Designing a nanobody against a bacterial DUF1801 domain-containing protein

The starting design was a 120-residue nanobody that sat against a helical face of the target, a bacterial DUF1801 domain-containing protein, and reached onto an adjoining loop.

Target sequence: MQRKLDSPEAYRKAVPEHQKELFEKVRAAIFEAVPEIEEINEFGMLGYPGLANLAAQKHHVSLYVLPEILAKHKDRFPGTSCGKSCLRFKKADQADSEKLVKLLKEVRKTRLARE

Starting nanobody: QVQLQESGGGLVQPGGSLRLSCAASGSIREIVLMGWYRQTPGNQRELVATIIADGITRYADSLKGRFTISRENAENTVYLQMNSLKPEDTAIYYCKYIAFRNPRRAGEYWGQGTQVTVSS

Folding the sequences together gives this model.
Amino acid sequence: MQRKLDSPEAYRKAVPEHQKELFEKVRAAIFEAVPEIEEINEFGMLGYPGLANLAAQKHHVSLYVLPEILAKHKDRFPGTSCGKSCLRFKKADQADSEKLVKLLKEVRKTRLARE
Amino acid sequence: QVQLQESGGGLVQPGGSLRLSCAASGSIREIVLMGWYRQTPGNQRELVATIIADGITRYADSLKGRFTISRENAENTVYLQMNSLKPEDTAIYYCKYIAFRNPRRAGEYWGQGTQVTVSS
Repeated sequence: MQRKLDSPEAYRKAVPEHQKELFEKVRAAIFEAVPEIEEINEFGMLGYPGLANLAAQKHHVSLYVLPEILAKHKDRFPGTSCGKSCLRFKKADQADSEKLVKLLKEVRKTRLARE
Repeated sequence: QVQLQESGGGLVQPGGSLRLSCAASGSIREIVLMGWYRQTPGNQRELVATIIADGITRYADSLKGRFTISRENAENTVYLQMNSLKPEDTAIYYCKYIAFRNPRRAGEYWGQGTQVTVSS
């Protein structure tokens, strides 16, 4: 059954308690990088148009970003698994806020240059 | 609208302590992040410390554990305890909140700044 959540607030409240610290750490880095970014629901997760998608999944938190920027930064997050377009974090200490902010600012800058 | 009110700055001797506070007023749905930044003349504002809603803190590397950020959840207030102050800590200190007033888009809010002067 597709989970239908009507707001970003509802999505955040549905995040399992044991993942809340990690999830909120990654989410806070998104807003630190782009304070005025819009937050929506899309694709069954949180969406930040032109920047990223964020999901709390069964065993990890996934951050989806532009693949070419991710490739430049993935080695800065030891212990994470990395797909072509996402970082998967299992613990809050894997999600270094300063490094996330740098990655996200570069994604934003790259996207704005292409508009 | 959200307004930030800072207090606690002033003149202090080297080795002394100060406690800054910043209270938010106005209609706030959610605070994502609260923080302190500082600025000396001719330089960009630099991070001092941040705290997010679930309590995770982050500090500028150069502060060597001399500063502690904390918050009072019930009152939308953030504090900066500054110990072992040095002349190089002299700056205008600004609080920043990132917060939602409406459900779709957060905003960045800054205080007017409070002067901290560390001098003999």

Residues are numbered sequentially along each chain, not by an antibody scheme. Every structure and effect described here came from computational prediction, and none was confirmed by experiment.

In CDR1, the binder's Arg29 formed a salt bridge with target Glu9, and its Glu30 paired with target Arg12 and Arg27. Binder Val32 lay against target Ala28 and Phe31, and binder Leu33 against target Glu32. From CDR2, Ile52 and Ile56 covered the target helix between Glu21 and Ala28, while Arg58 paired with target Glu32. CDR3 gathered Ile98, Phe100 and Ala106 around target Phe31, set Glu108 against target Pro35, and extended Arg105 to Glu36 and Glu38 in the target loop. Each mutant was made from the current lead and compared with it, beginning with this design.

1. Mutating Ala106 to Gly in CDR3 gave a large loss in predicted affinity. The alanine's methyl group had rested on target Phe31, and without it the binder could not be placed reliably. Glycine removes a hydrophobic contact and loosens the backbone, and either might have been responsible. The starting design remained the lead.

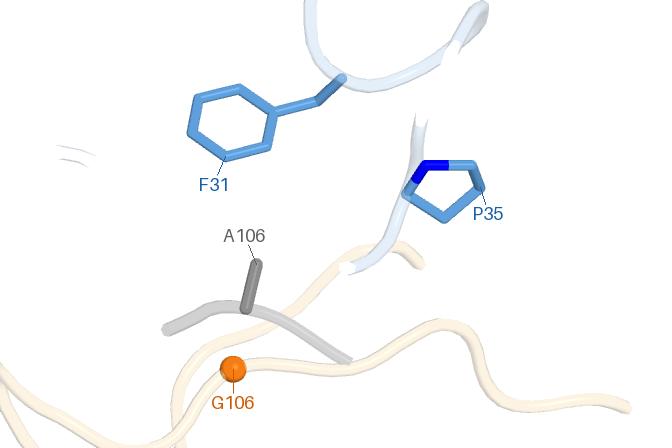
Ala106 to Gly, laid onto the earlier design's pose near target Phe31 and Pro35, with the old side chain gray, the new one orange and target residues blue. The close-ups each come from a single predicted structure, whose polar contacts are dashed; the description keeps to bonds found in a majority of the models.

2. With Gly107 changed to Ala, the binder was predicted to hold the target about as strongly as before. Both residues only grazed target Pro35, so the added methyl group seemed to be accommodated without contributing much. The mutation was not kept.

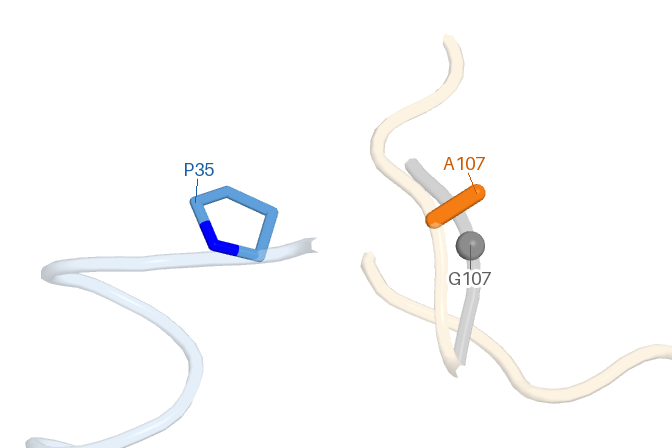
Gly107 to Ala beside target Pro35.

3. When the binder acquired Leu33 to Arg in CDR1, the modelled complex was much less stable. Leucine had lain against target Glu32, whereas the mutant had no dependable placement. An arginine beside a glutamate looks attractive, but binder Arg58 already paired with that residue, and a second long, charged side chain may have fitted poorly. Leu33 stayed.

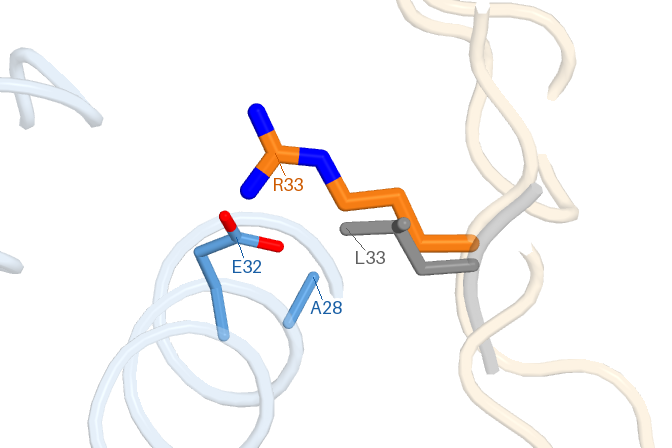
Leu33 to Arg with target Ala28 and Glu32.

4. The combination of Leu33 to Val and Ala106 to Leu greatly weakened the predicted interaction. The original residues had contacted target Glu32 and Phe31, respectively, and the double mutant's position on the target was uncertain. Both mutations preserved hydrophobic character while changing size, which suggested that shape mattered, though neither could be blamed individually. Both were dropped.

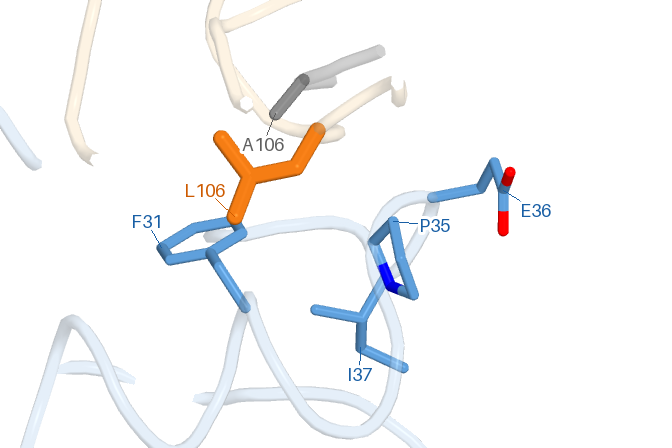
Ala106 to Leu in the double mutant, laid onto the earlier design's pose near target Phe31, Pro35, Glu36 and Ile37.

5. Gly107 to Ser, placed in the current lead, left predicted binding about where it was. Like glycine and alanine, serine made only glancing contact with target Pro35. The position appeared indifferent among these small residues, and the lead was unchanged.

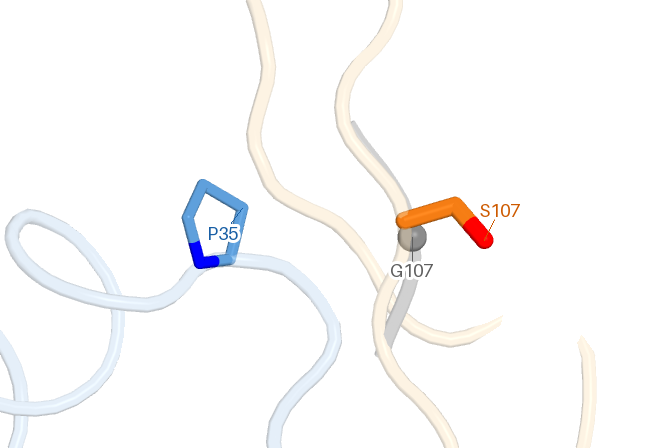
Gly107 to Ser beside target Pro35.

6. Mutating Asp54 to Gly in CDR2 gave a gain in predicted affinity. The aspartate had hovered at the edge of target Lys20, Glu21 and Glu24, while glycine made no consistent contact. The benefit probably came from withdrawing a negative charge from the neighbourhood of the glutamates. This mutant became the current lead.

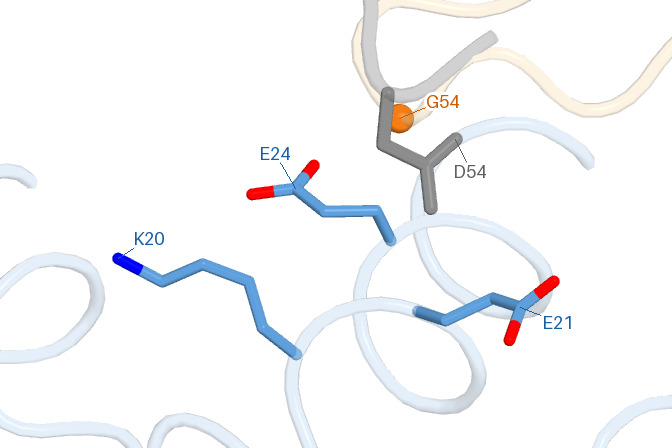
Asp54 to Gly near target Lys20, Glu21 and Glu24.

7. With Arg105 changed to Ser and Gly107 to Ala, the binder was predicted to hold the target more strongly. The arginine had formed a salt bridge with target Glu38 and a hydrogen bond to the backbone of target Glu36; serine only brushed that stretch of loop. Position 107 still skimmed target Pro35. Since Gly107 to Ala had been neutral in the starting design, the change at 105 was the likelier cause, but it was not tested alone and the contacts did not explain the gain. Both mutations joined Gly54 in the lead.

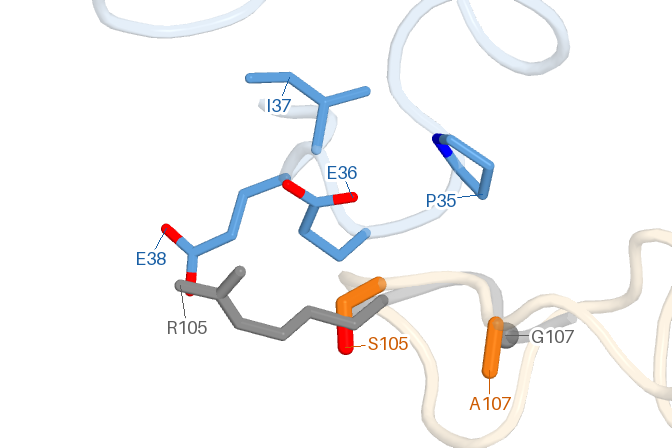
Arg105 to Ser and Gly107 to Ala along target Pro35, Glu36, Ile37 and Glu38.

8. Once the binder carried Glu30 to Phe in CDR1, the modelled complex was far less stable. Glutamate had formed salt bridges with target Arg12 and Arg27, which the phenylalanine ring scarcely reached. The mutation removed a negative charge near target Glu24, and binder Arg29 regained its pairing with target Glu9, but these did not compensate. The target arginines apparently needed an acidic partner, and Glu30 was retained.

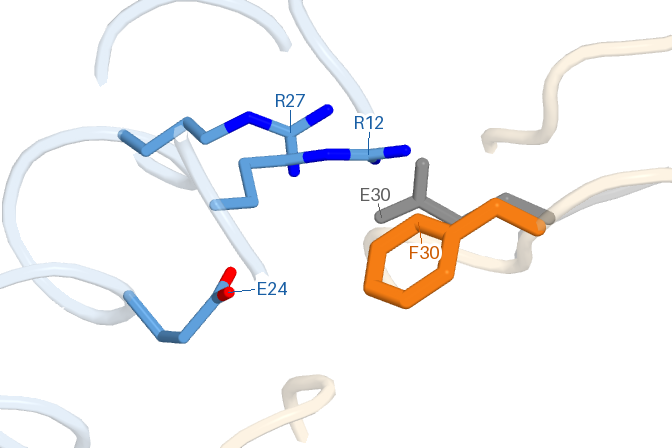
Glu30 to Phe among target Arg12, Glu24 and Arg27.

9. Arg58 to Gln in CDR2 sharply weakened the predicted interaction. Arginine had paired with target Glu32 and leaned on target Ser97. Glutamine, shorter and uncharged, lost the salt bridge and made only slight contact with target Ser97 and Glu98. Polarity alone seemed insufficient at this acidic patch, so the lead kept Arg58.

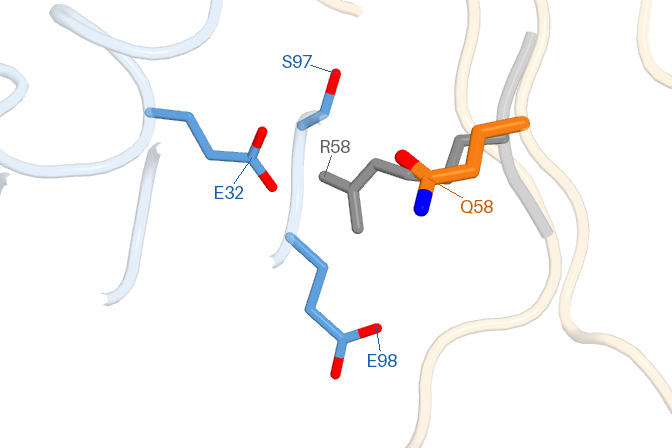
Arg58 to Gln with target Glu32, Ser97 and Glu98.

10. Ile56 to Val, introduced into the current lead, left predicted binding essentially unshifted. Both side chains rested against target Glu21 and Lys25, and binder Ile52 picked up a contact with target Glu24. Long charged residues have nonpolar stems, which either branched side chain could presumably cover. The mutation was not adopted.

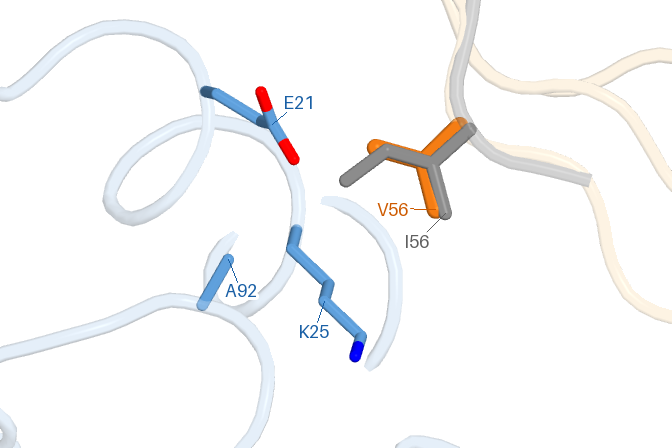
Ile56 to Val with target Glu21, Lys25 and Ala92.

11. Mutating Ile52 to Ala in CDR2 gave a large loss in predicted affinity. Isoleucine had fitted against target Lys25 and Ala28, whereas alanine just reached Ala28. Contacts gained between binder Ile98 and target Pro35, and between binder Phe100 and target Glu39, did not make up the difference. The small target alanine probably left a hollow that needed a bulky partner. Ile52 stayed.

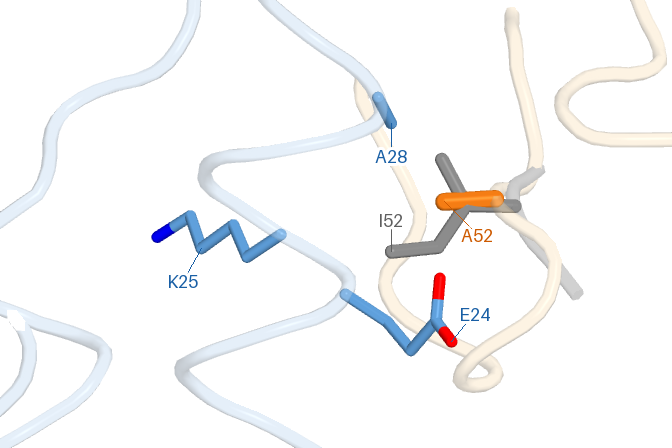
Ile52 to Ala against target Glu24, Lys25 and Ala28.

12. With Arg104 changed to His in CDR3, the binder was predicted to hold the target about equally well. In the current lead, the arginine had formed a salt bridge with target Glu38, and its backbone had hydrogen-bonded to that of target Glu39. Histidine kept only the backbone bond, which does not require a particular side chain. The salt bridge therefore appeared dispensable, and the lead was unchanged.

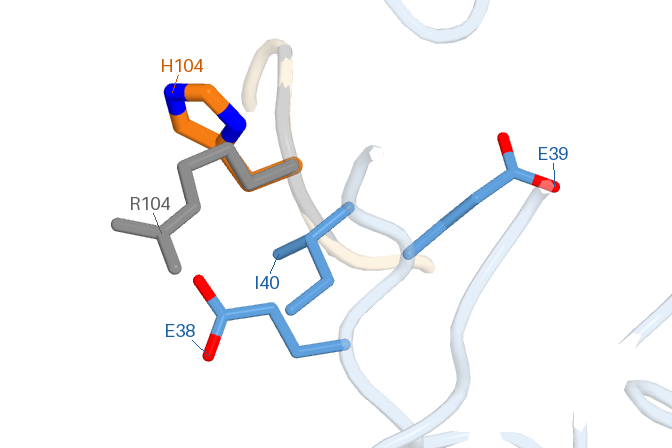
Arg104 to His beside target Glu38, Glu39 and Ile40.

13. When the binder acquired Glu108 to Asp in CDR3, the modelled complex was less stable. Both residues lay against target Pro35 and carried the same charge, so the contacts offered no clear explanation. Glutamate's extra methylene may have covered the proline ring better. Glu108 was retained.

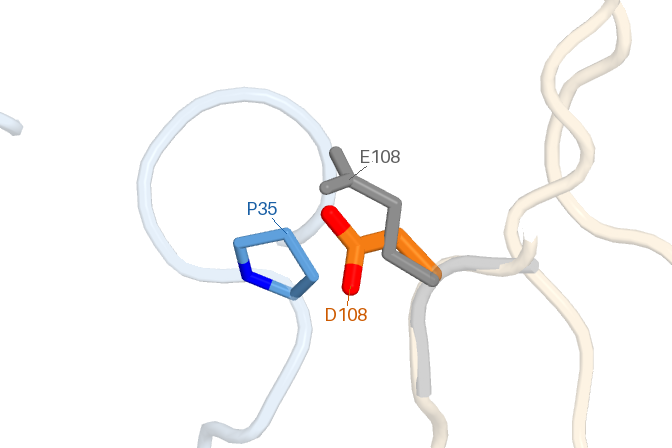
Glu108 to Asp against target Pro35.

14. Ala106 to Val greatly weakened the predicted interaction. Valine kept alanine's contact with target Phe31 and also reached target Pro35, so more contact did not mean a better fit. Taken with the glycine result, this suggested a tight space suited to a single methyl group. The mutation was discarded.

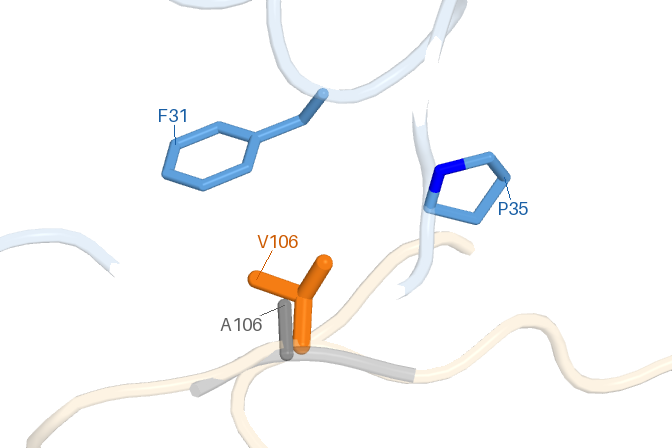
Ala106 to Val with target Phe31 and Pro35.

15. Val32 to Met and Arg58 to Thr, placed together in the current lead, shifted predicted binding very unfavorably. Valine had sat against target Ala28 and Phe31, and arginine had paired with target Glu32; the mutant could not be positioned with any certainty. Losing Arg58 had already been costly in mutant 9 and might have been enough here, so the effect of methionine remained unknown. Neither mutation was kept.

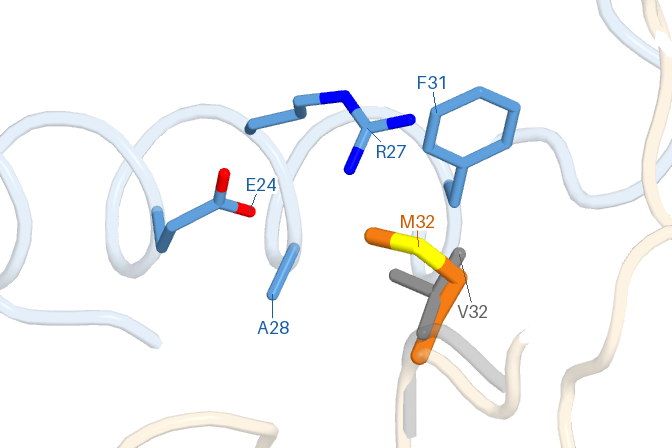
Val32 to Met in the double mutant, with target Glu24, Arg27, Ala28 and Phe31.

16. Mutating Gly54 to Tyr gave a gain in predicted affinity. Where glycine had made no lasting contact, tyrosine lay across target Lys20, Glu21 and Glu24. Binder Ile98 also gained contact with target Pro35, and binder Phe100 with target Arg27. The broad, neutral ring plausibly covered the stems of the charged residues without repelling the glutamates. This mutant, still carrying Ser105 and Ala107, became the current lead.

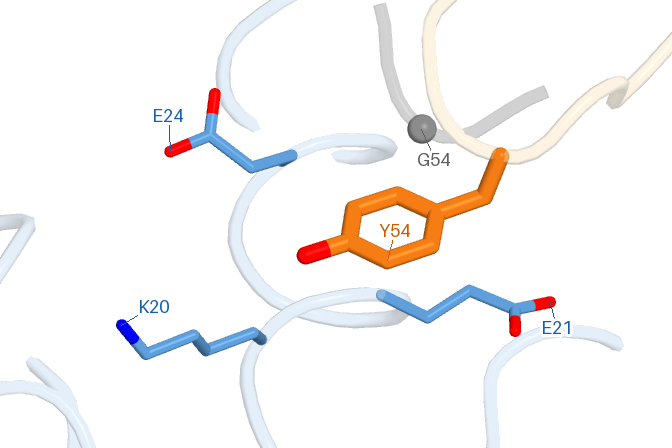
Gly54 to Tyr with target Lys20, Glu21 and Glu24.

17. With Ala106 changed to Met, the binder was predicted to hold the target much less strongly. Methionine still contacted target Phe31, but binder Phe100 lost its hold on target Arg27 and Phe31, and binder Ile98 came away from target Pro35. The longer side chain seemed to displace its neighbours, again pointing to a site sized for alanine. Ala106 stayed.

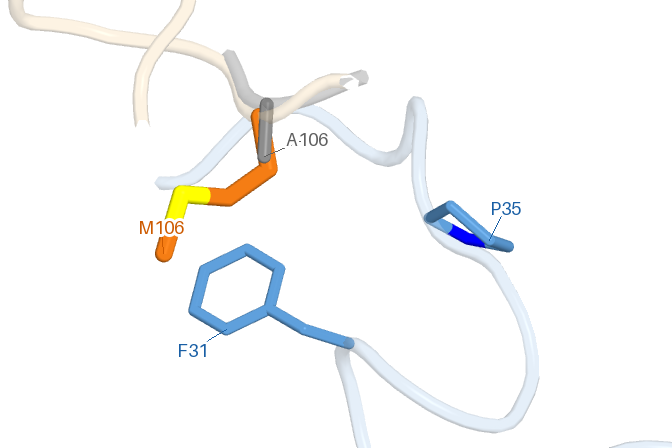
Ala106 to Met with target Phe31 and Pro35.

18. Once the binder carried Ser105 to Tyr, the modelled complex was about as stable as before. In the current lead, serine had hydrogen-bonded to the backbone of target Glu36, while tyrosine found no regular partner. Contacts between binder Phe100 and target Arg27, and between the backbones of binder Arg104 and target Glu39, also disappeared, while binder Arg29 paired with target Glu9. These changes may have balanced out, and serine's hydrogen bond did not seem essential. The lead kept Ser105.

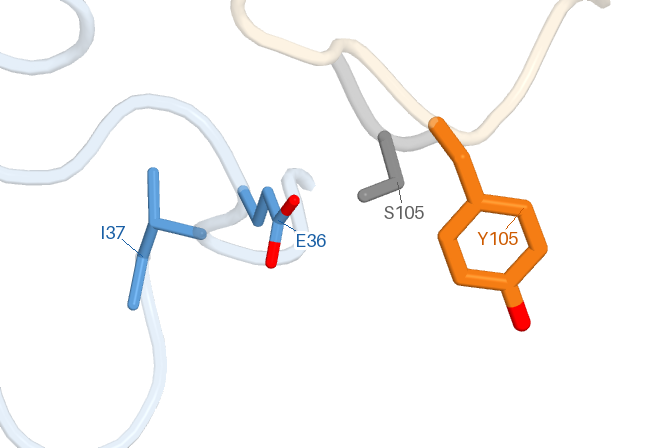
Ser105 to Tyr near target Glu36 and Ile37.

19. Tyr54 to Asp, which restored the starting residue, greatly weakened the predicted interaction. Tyrosine had covered target Lys20, Glu21 and Glu24, whereas aspartate lay only against the like-charged Glu24. Binder Phe100 also lost contact with target Arg27. The result fitted the inference that this position benefited both from shedding negative charge and from covering the helix. Tyr54 was retained.

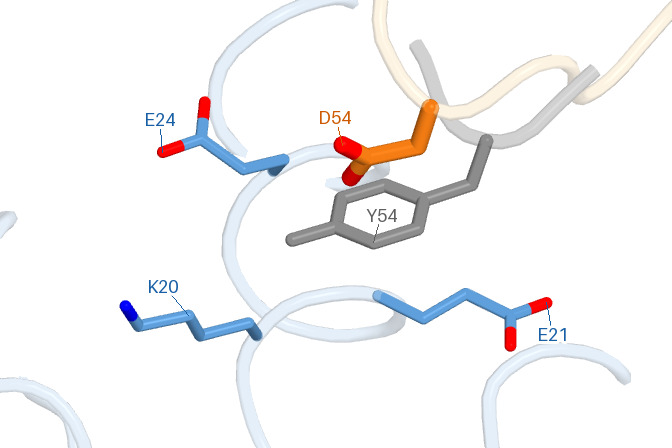
Tyr54 to Asp with target Lys20, Glu21 and Glu24.

The best design overall was mutant 16, which differed from the start by Asp54 to Tyr, Arg105 to Ser and Gly107 to Ala. It was predicted to bind far better than the starting design, and its interface was modelled with confidence.

Final nanobody: QVQLQESGGGLVQPGGSLRLSCAASGSIREIVLMGWYRQTPGNQRELVATIIAYGITRYADSLKGRFTISRENAENTVYLQMNSLKPEDTAIYYCKYIAFRNPRSAAEYWGQGTQVTVSS

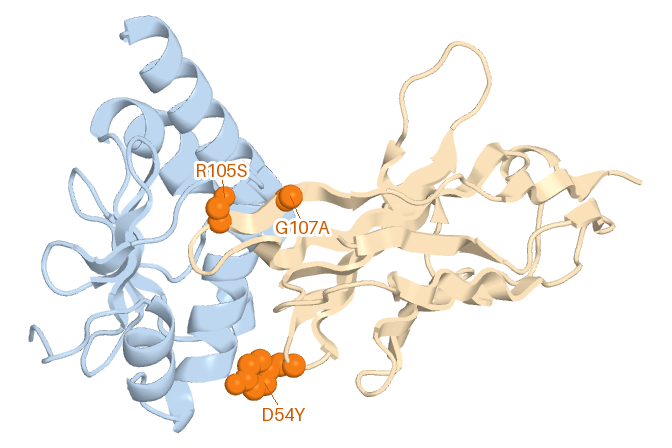
The whole final complex, with the target pale blue, the binder pale orange and the side chains that differ from the start shown as orange spheres.

The predictions favored a closely fitted hydrophobic centre around target Ala28 and Phe31. The binder did best with a bulky aliphatic residue at 52 and with alanine at 106, where both smaller and larger replacements fared badly. Binder Val32, Leu33, Ile98 and Phe100 completed this centre, although only Leu33 was probed alone. Around it, the predictions favored an acidic residue at binder position 30 for target Arg12 and Arg27, arginine at 58 for target Glu32, and a neutral aromatic ring at 54 over target Lys20, Glu21 and Glu24. Against target Pro35, glutamate was preferred to aspartate at binder position 108.

There was more freedom elsewhere in the binder: isoleucine or valine at 56, arginine or histidine at 104, serine or tyrosine at 105, and small residues at 107. Salt bridges to target Glu38 appeared optional. The changes to avoid, according to the predictions, were aspartate at 54, arginine at 33, removing the charge at 30 or 58, trimming Ile52 to alanine, and resizing Ala106.